Interviewer: The target is 3-dehydroquinate synthase from Eubacteriales, with this sequence: MQLTVNTSKPYEIIIERGCLDELGGRCAALFSAGAKAAVISDSNVFPIYGERAMASLREAGFAPSSFVFPAGEGSKQLSTVGDMLGFLAQQGLTRSDFLVALGGGVTGDMAGFAAACYLRGVSFVQVPTSLLAQVDSSVGGKTAVDLPQGKNLAGAFHQPALVLIDPDTLGTLPPLFFSDGMGEVIKYGCIRSRALFDTLRDAADLTPQMESILFSCVDCKREIVEHDEFDTGERMVLNFGHTLGHALEKAHSYTGLTHGAAVGIGMVLMAHLGEHMGLTEAGTTEQIASLLEKYGLPVSDSTPLDQIVEATALDKKGLGGDLRIVLLRTIGDSFVHRLPRAEFARLCREAFAEWEGR

The starting minibinder is: GSSSSSSSRRLSPEARKIAQEMRRLFVRLQKLLEEGDPDNDEEIDEILAELEELLDELEEATGNNPRYNNYARMYRQYLEMVREYRR

In silico complex, binder last:
């Protein structure tokens, strides 16, 4: 399956089992014969897929090299990108050459940022190997590293030339990280696709449908991003569950609760808030909670909810004391709701007093 | 009457506590494996044993409900892979 992302710099997304072995052939349609290809990967992914990627590029007539960094969020730093840039210069990459991001979201974000910086912009190809990266990082052109002051604070908008999604790479993904990615898959069902939500609810095994599930997620995000490429408005529905989810994630120091788990709990809380406000169809919260538990995600956390609400309500984003939140009318139908921060805090205290981690 | 097709759509409080502990241990296990420090080998072996017990407890607490078995099976297969790699 494939689709075109029609942003300021259009590119193709390919979703096909076994397509990792076609990396070289697909790149040959985009880059000159003999071009250098810097494969960027981490210490977990490169031993599994690195030589397949290198061999495919070599067979297509490219000159591949590899930069492998230590796996984990700890590497997502400016210094690592600096080392990448030094490597690219040492290998002699020019504007006719390209990077290949082979790995999860950390790899894609850093390699994309290096590509944005090197020679003020060179092409790169994304080969996402985690579920989260396949459905989330493949669209939007955001790149980032962390600063001591917070996550994802330094980066650039830089679109890939190609995204190559091989669902077979999910077969080596640790189950914790598969469930983590399912948090975002369920979010796409909630915000845009009742059909996707129902598929996830009814499936006994996702494997036969994985290409179409991935396509549904990517197509959903593509449609939203094409209407708001630089994240200035309507793209905000992608943050369903993230308003409270980020505060939960931070309360666990970003290590004790995975992103998808935190977002999952955040989606339950926001659906419940929406039902309390009379804006969300009754029964929506239970449907979301049931689906999260089916895929091994938590629906509650022991952190006191008043602490999470207070942290969220004090977030100053420069909107005159107002907060914008994402709610559902029904599963598949989301909207942005604007209200005073004090009102948000009050409604949450009311709504969450009735909800005891159901 | 009871409905066999109703397959509890929610985990019981008992099953939820088991699942929460499993997630905590899997997060810890993943961190230790990424570190690659041989000094962690005993802790890793203890976590693997605890996770196997918790998976058994989860299946029992859910009444072997097939709704939850697919991802329990994924976790068992992963634990076996980790043990084989480490031998």
């Amino acid at each position: 399956m494939q689709l075109t992302v029609n942003t300021s710099k259009p590119y193709e997304i390919i979703i096909e089992r076994g397509c990792l072995d076609e990396l070289g052939g697909r790149c040959a349609a985009l880059f000159s014969a003999g071009a250098k290809a810097a494969v960027i990967s981490d210490s977990n992914v490169f031993p599994i897929y690195g030589e397949r990627a290198m061999a495919s590029l070599r067979e297509a007539g490219f000159a591949p090299s590899s930069f492998v960094f230590p796996a984990g969020e700890g590497s997502k730093q400016l210094s690592t990108v600096g080392d990448m840039l030094g490597f690219l210069a040492q290998q002699g990459l020019t504007r006719s050459d390209f990077l290949v991001a082979l790995g999860g979201g950390v790899t894609g974000d850093m390699a994309g940022f290096a590509a944005a910086c090197y020679l003020r912009g060179v092409s790169f190809v994304q080969v996402p190997t985690s579920l989260l990266a396949q459905v989330d990082s493949s669209v939007g052109g955001k790149t980032a590293v962390d600063l001591p002051q917070g996550k994802n604070l330094a980066g650039a908008f830089h679109q890939p030339a190609l995204v190559l999604i091989d669902p077979d790479t999910l077969g080596t993904l640790p189950p914790l990280f598969f469930s983590d990615g399912m948090g975002e898959v369920i979010k796409y069902g909630c915000i845009r696709s009742r059909a996707l939500f129902d598929t996830l609810r009814d499936a006994a095994d996702l494997t036969p449908q994985m290409e179409s599930i991935l396509f549904s997620c990517v197509d959903c995000k593509r449609e939203i991003v094409e209407h708001d490429e630089f994240d200035t408005g309507e793209r905000m529905v992608l943050n369903f569950g993230h308003t409270l989810g980020h505060a939960l994630e931070k309360a666990h120091s970003y290590t004790g609760l995975t992103h998808g788990a935190a977002v999952g709990i955040g989606m339950v809380l926001m659906a419940h808030l929406g039902e309390h406000m009379g804006l969300t169809e009754a029964g929506t919260t239970e449907q979301i909670a049931s689906l999260l538990e089916k895929y091994g995600l938590p629906v509650s956390d022991s952190t006191p909810l008043d602490q999470i609400v207070e942290a969220t309500a004090l977030d100053k984003k420069g909107l005159g004391g107002d907060l914008r939140i994402v709610l559902l009318r029904t599963i598949g139908d989301s909207f942005v709701h604007r209200l005073p921060r004090a009102e948000f805090a009050r409604l949450c205290r009311e709504a969450f007093a009735e909800w005891e981690g159901r | 009457g009871s409905s066999s097709s109703s397959s509890s759509r929610r985990l019981s409080p008992e099953a939820r506590k088991i699942a929460q502990e499993m997630r905590r241990l899997f997060v810890r296990l993943q961190k230790l494996l990424e570190e690659g420090d041989p000094d962690n080998d005993e802790e890793i072996d203890e976590i693997l044993a605890e996770l196997e017990e918790l998976l058994d407890e989860l299946e029992e607490a859910t009444g072997n409900n097939p709704r939850y078995n697919n991802y329990a099976r994924m976790y068992r297969q992963y634990l076996e892979m980790v043990r084989e790699y480490r031998r």

Designer: Every structure and binding change here is a computed prediction, not a measurement.

Interviewer: Would you rate the binder substitution N70F as positive, negative or null for affinity?

Designer: Positive, the prediction says. On the binder's fourth helix, N70 hydrogen-bonds to the backbone of target A204. Phenylalanine gives that up and settles against target F178, D205, L206 and Y295, while binder R73 gains a salt bridge to D205. That patch is largely hydrophobic, which probably suits a ring better than a small amide. This mutant becomes the working design.

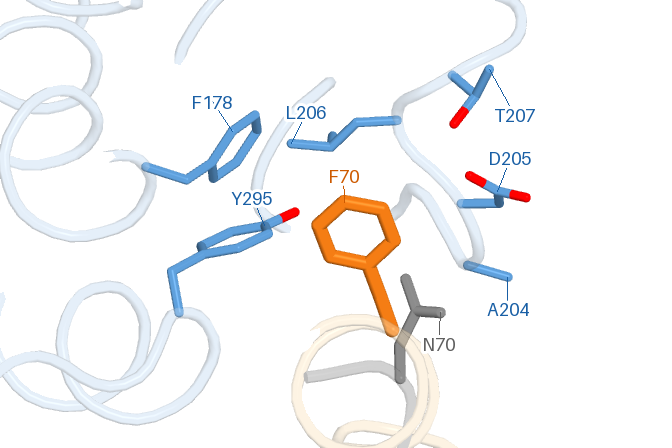
N70F near target F178, A204, D205, L206 and Y295, with the old side chain gray, the new one orange and target residues blue. Dashes in these pictures mark polar contacts in a single prediction; the text goes by what most predictions agree on, which may be fewer bonds.

Interviewer: In what direction, if any, would R67D+Y78F move binding?

Designer: Downward, as modelled, so neither is kept. Both sit on the fourth helix. R67 hydrogen-bonds to target S290 and its backbone, but lies near the like charge of target K294. Aspartate turns that into a salt bridge and loses the S290 bonds. F78 rests on target P174 and P175 just as tyrosine does. The lost bonds may outweigh the new charge pair, though the two substitutions can't be separated.

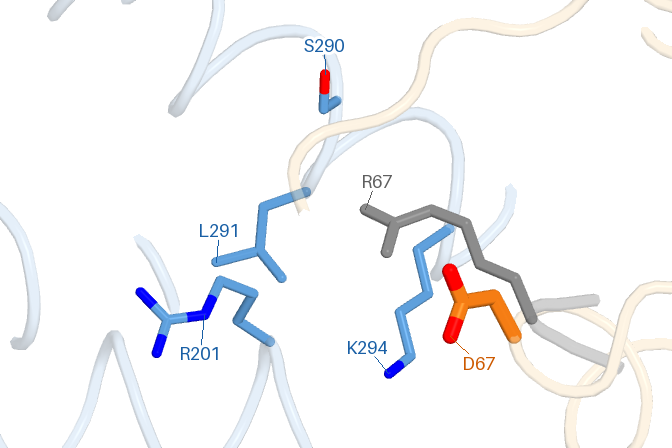
R67D beside target R201, S290, L291 and K294.

Interviewer: What happens to binding if we go with R10M?

Designer: It's predicted to get much weaker. From a binder loop, R10 forms salt bridges with target E286 and E293, lies against A289 and S290, and hydrogen-bonds to the backbone of R358. Methionine only grazes S290 and E293. This acidic spot seems to need the positive charge, so arginine stays.

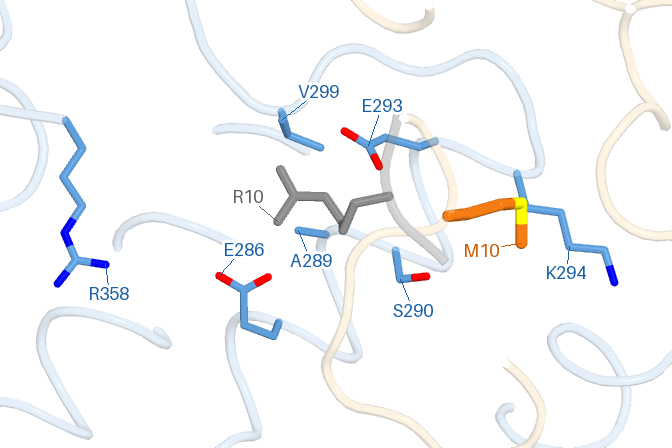
R10M with target E286, A289, S290, E293 and R358.

Interviewer: How does the R67I mutant bind compared with the working design?

Designer: Far more weakly, by prediction, and it's dropped. Isoleucine can't make arginine's side-chain hydrogen bonds to target S290, which may be the trouble. But the mutant has no reliable placement on the target, so I can't describe its contacts.

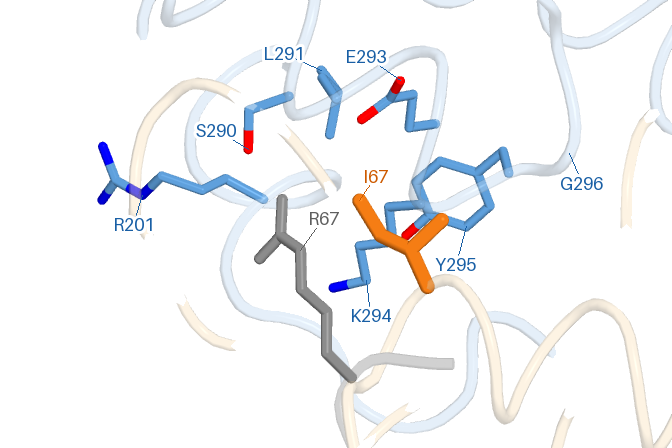
R67I laid onto the earlier design's pose, near target S290, E293 and K294.

Interviewer: Any binding benefit from F70V?

Designer: None. It's a large predicted liability. Valine still reaches target L206 and Y295 and touches A204, but loses F178 and D205. Nearby, binder R67 shifts and lets go of target S290. Being hydrophobic apparently isn't enough at position 70, where the side chain probably needs size to span the patch. Phenylalanine stays.

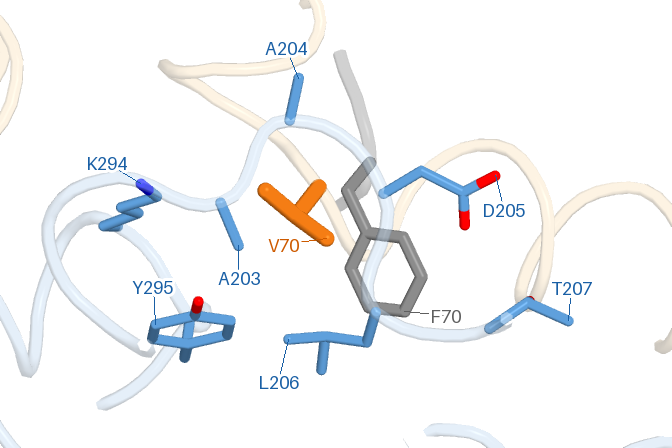
F70V among target A204, D205, L206 and Y295.

Interviewer: Is F26L positive, negative or null for affinity?

Designer: Positive, most likely. In the working design, F26 on the binder's second helix only brushes target L176, whereas leucine nestles against it. The smaller, more flexible side chain may fit there more easily, although binder Q30 loses a contact with target P174. F26L is carried forward.

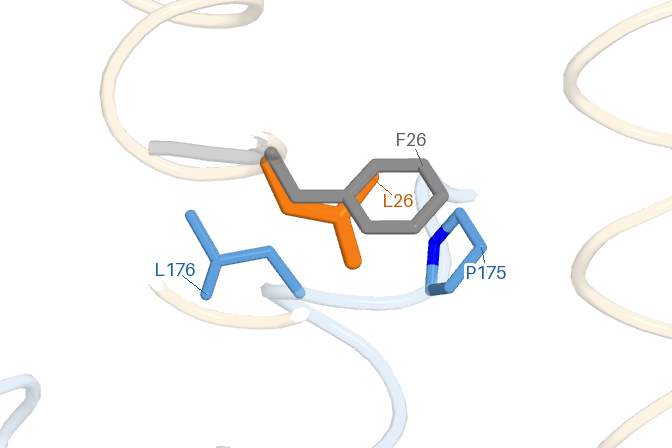
F26L next to target P175 and L176.

Interviewer: Which way, if any, would L11K move binding?

Designer: Sharply downward, in the prediction. L11, in the binder loop, leans on target E293 and hydrogen-bonds to it through its own backbone. Lysine might seem a natural partner for glutamate, yet no dependable bound arrangement emerges. Leucine may help hold the loop in place, but there are no mutant contacts to confirm that. We keep L11.

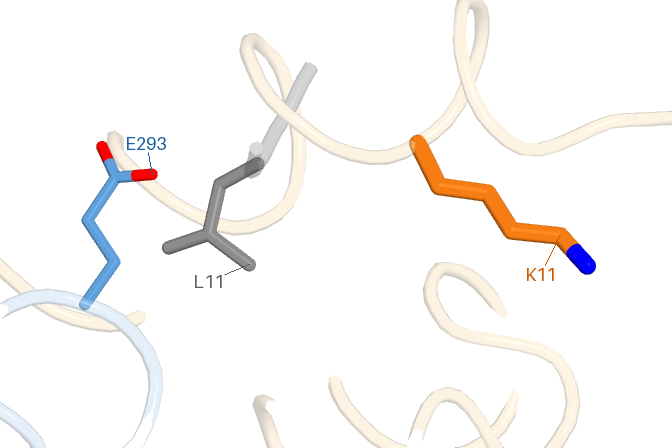
L11K laid onto the earlier design's pose, beside target E293.

Interviewer: What happens with V27F+R67Y?

Designer: Predicted binding improves. On the second helix, V27 touches only target L176, while phenylalanine also reaches the target loop at T255 and G256. Y67 keeps arginine's hydrogen bonds to target S290 and lies against S290 and K294, with no like charge beside the lysine. Elsewhere, binder R23 loses its hydrogen bonds and binder L26 leaves L176. Either substitution could be behind the gain, and both join the working design.

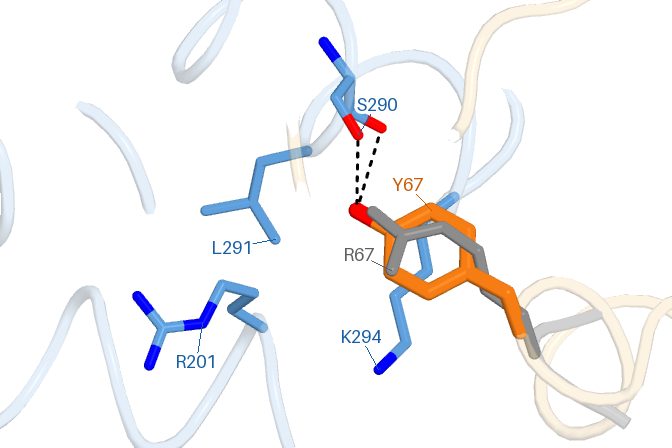
R67Y with target R201, S290, L291 and K294.

Interviewer: Describe how the F27L mutant binds compared with that working design.

Designer: About as tightly, according to the model. Leucine holds on to target L176 but loses T255 and G256, while binder L26 picks up target P175. That suggests the ring's extra reach is dispensable. With nothing gained, F27 stays.

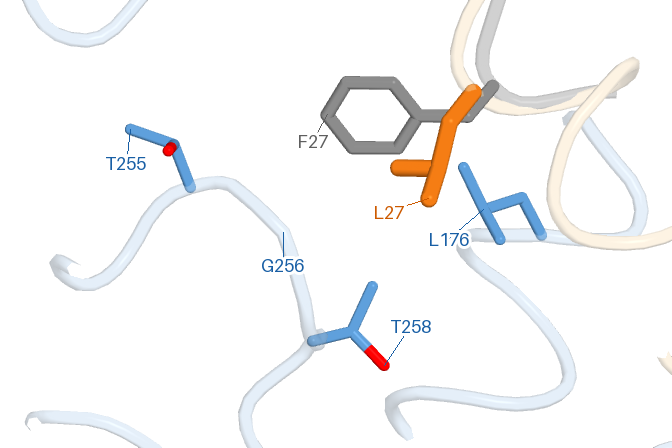
F27L near target L176, T255, G256 and T258.

Interviewer: Is there a benefit from S3Q?

Designer: No predicted benefit, and no harm. Position 3 is in the loop at the binder's N-terminus, where neither serine nor glutamine makes lasting contact with the target. Binder R23 regains a hydrogen bond to the backbone of target G296, to no evident effect. The working design is unchanged.

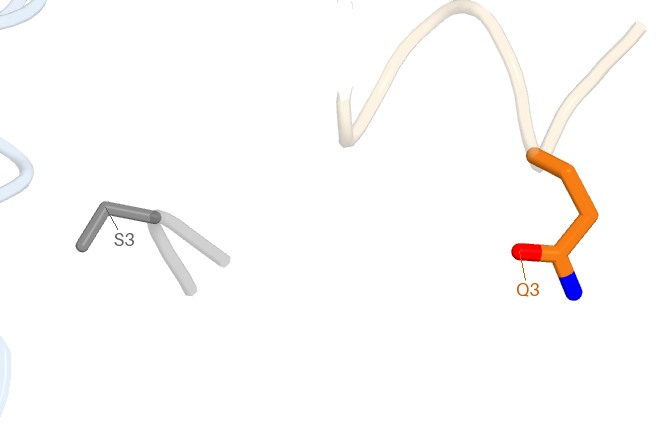
S3Q, with the old binder laid onto the new pose and no target residue close enough to draw.

Interviewer: How would you rate S7R+R9Q for affinity?

Designer: Null, most likely. Position 7, on the binder's first helix, has no stable target contact as serine or arginine. In the following loop, R9 hydrogen-bonds to target S290 through its own backbone, and glutamine does the same. A backbone bond can survive a change of side chain, which may explain the tolerance. Neither is kept.

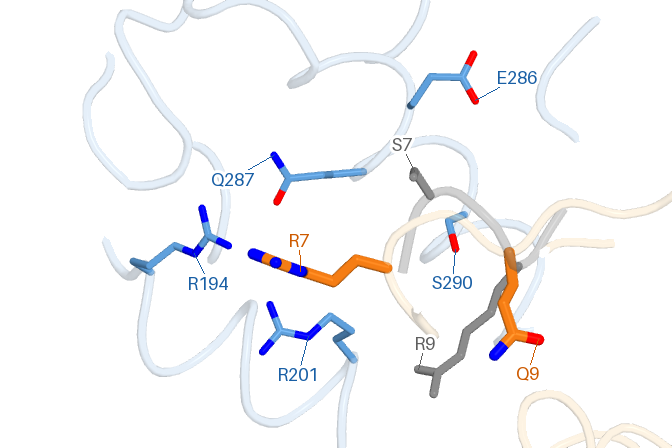
S7R+R9Q with target R194, R201, E286, Q287 and S290.

Interviewer: Would F27Y move binding in either direction?

Designer: The prediction stays roughly put. Tyrosine covers the same target residues as phenylalanine, L176, T255 and G256, and its hydroxyl adds no hydrogen bond. Binder L26 gains target P175, while binder R16 loses its salt bridge to target E293. We stay with F27.

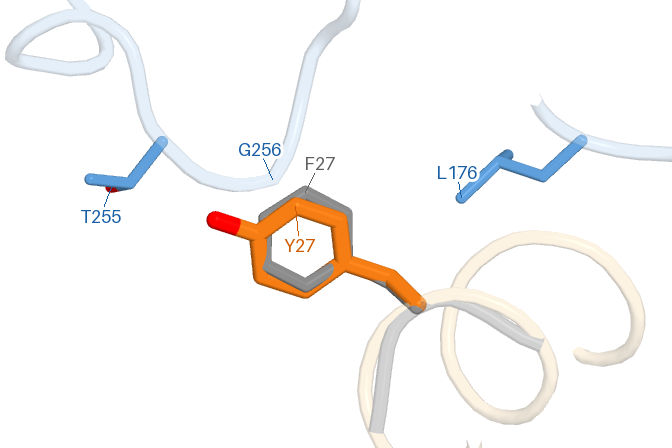
F27Y against target L176, T255 and G256.

Interviewer: And if we go with R9Y+Y78H?

Designer: Modelled binding gets much weaker, so both are dropped. Y9 loses the backbone hydrogen bond to target S290 and makes only glancing contact with S290 and E293. Binder Y67 loses its hold on S290 too. H78 still sits on target P174 and P175. Disruption around S290 is a plausible cause, but histidine is smaller and more polar than tyrosine and could share the blame.

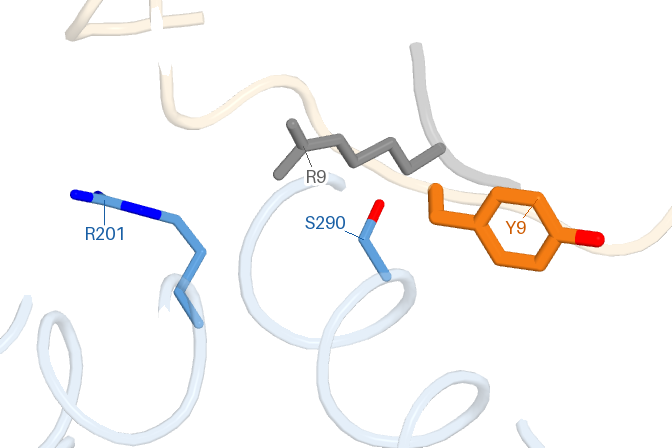
R9Y near target R201 and S290.

Interviewer: How does the Q30L mutant compare with the working design?

Designer: It's expected to bind much the same. On the second helix, Q30 touches target F177. Leucine adds P174 and L176, and binder L26 gains target P175 and L176. The contacts don't explain why this extra hydrophobic packing brings no gain. Q30 stays.

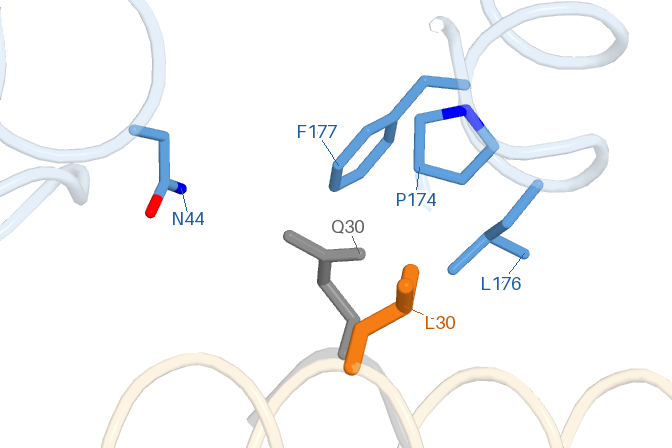
Q30L with target N44, P174, L176 and F177.

Interviewer: Which design comes out best overall?

Designer: The one carrying F26L+V27F+R67Y+N70F. Its predicted binding is far better than the starting design's, and its interface is modelled with confidence. The sequence is: GSSSSSSSRRLSPEARKIAQEMRRLLFRLQKLLEEGDPDNDEEIDEILAELEELLDELEEATGNNPYYNFYARMYRQYLEMVREYRR

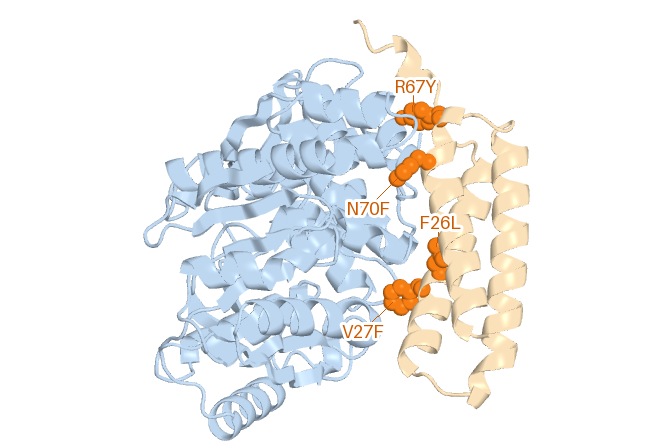
The whole final complex, with the target pale blue, the binder pale orange and side chains that differ from the start as orange spheres.

Interviewer: So what does this target want from a binder?

Designer: The predictions favor a large aromatic at binder position 70, spanning target F178, L206 and Y295. They favor arginine at 10, pairing with target E286 and E293, and leucine next to it at 11. At 67, they favor a long side chain that hydrogen-bonds to target S290, such as arginine or the final design's tyrosine.

Near target L176, leucine is preferred to phenylalanine at binder position 26, while 27 accepts leucine, phenylalanine or tyrosine. Binder Y71, M74 and Y78 cover target P175, though none is changed on its own. The substitutions at 3, 7 and 30 make little predicted difference.

The predictions argue against valine at 70, methionine at 10, lysine at 11 and isoleucine at 67. They also warn against losing the hydrogen bonds to target S290, a loss that recurs among the mutants predicted to bind more weakly.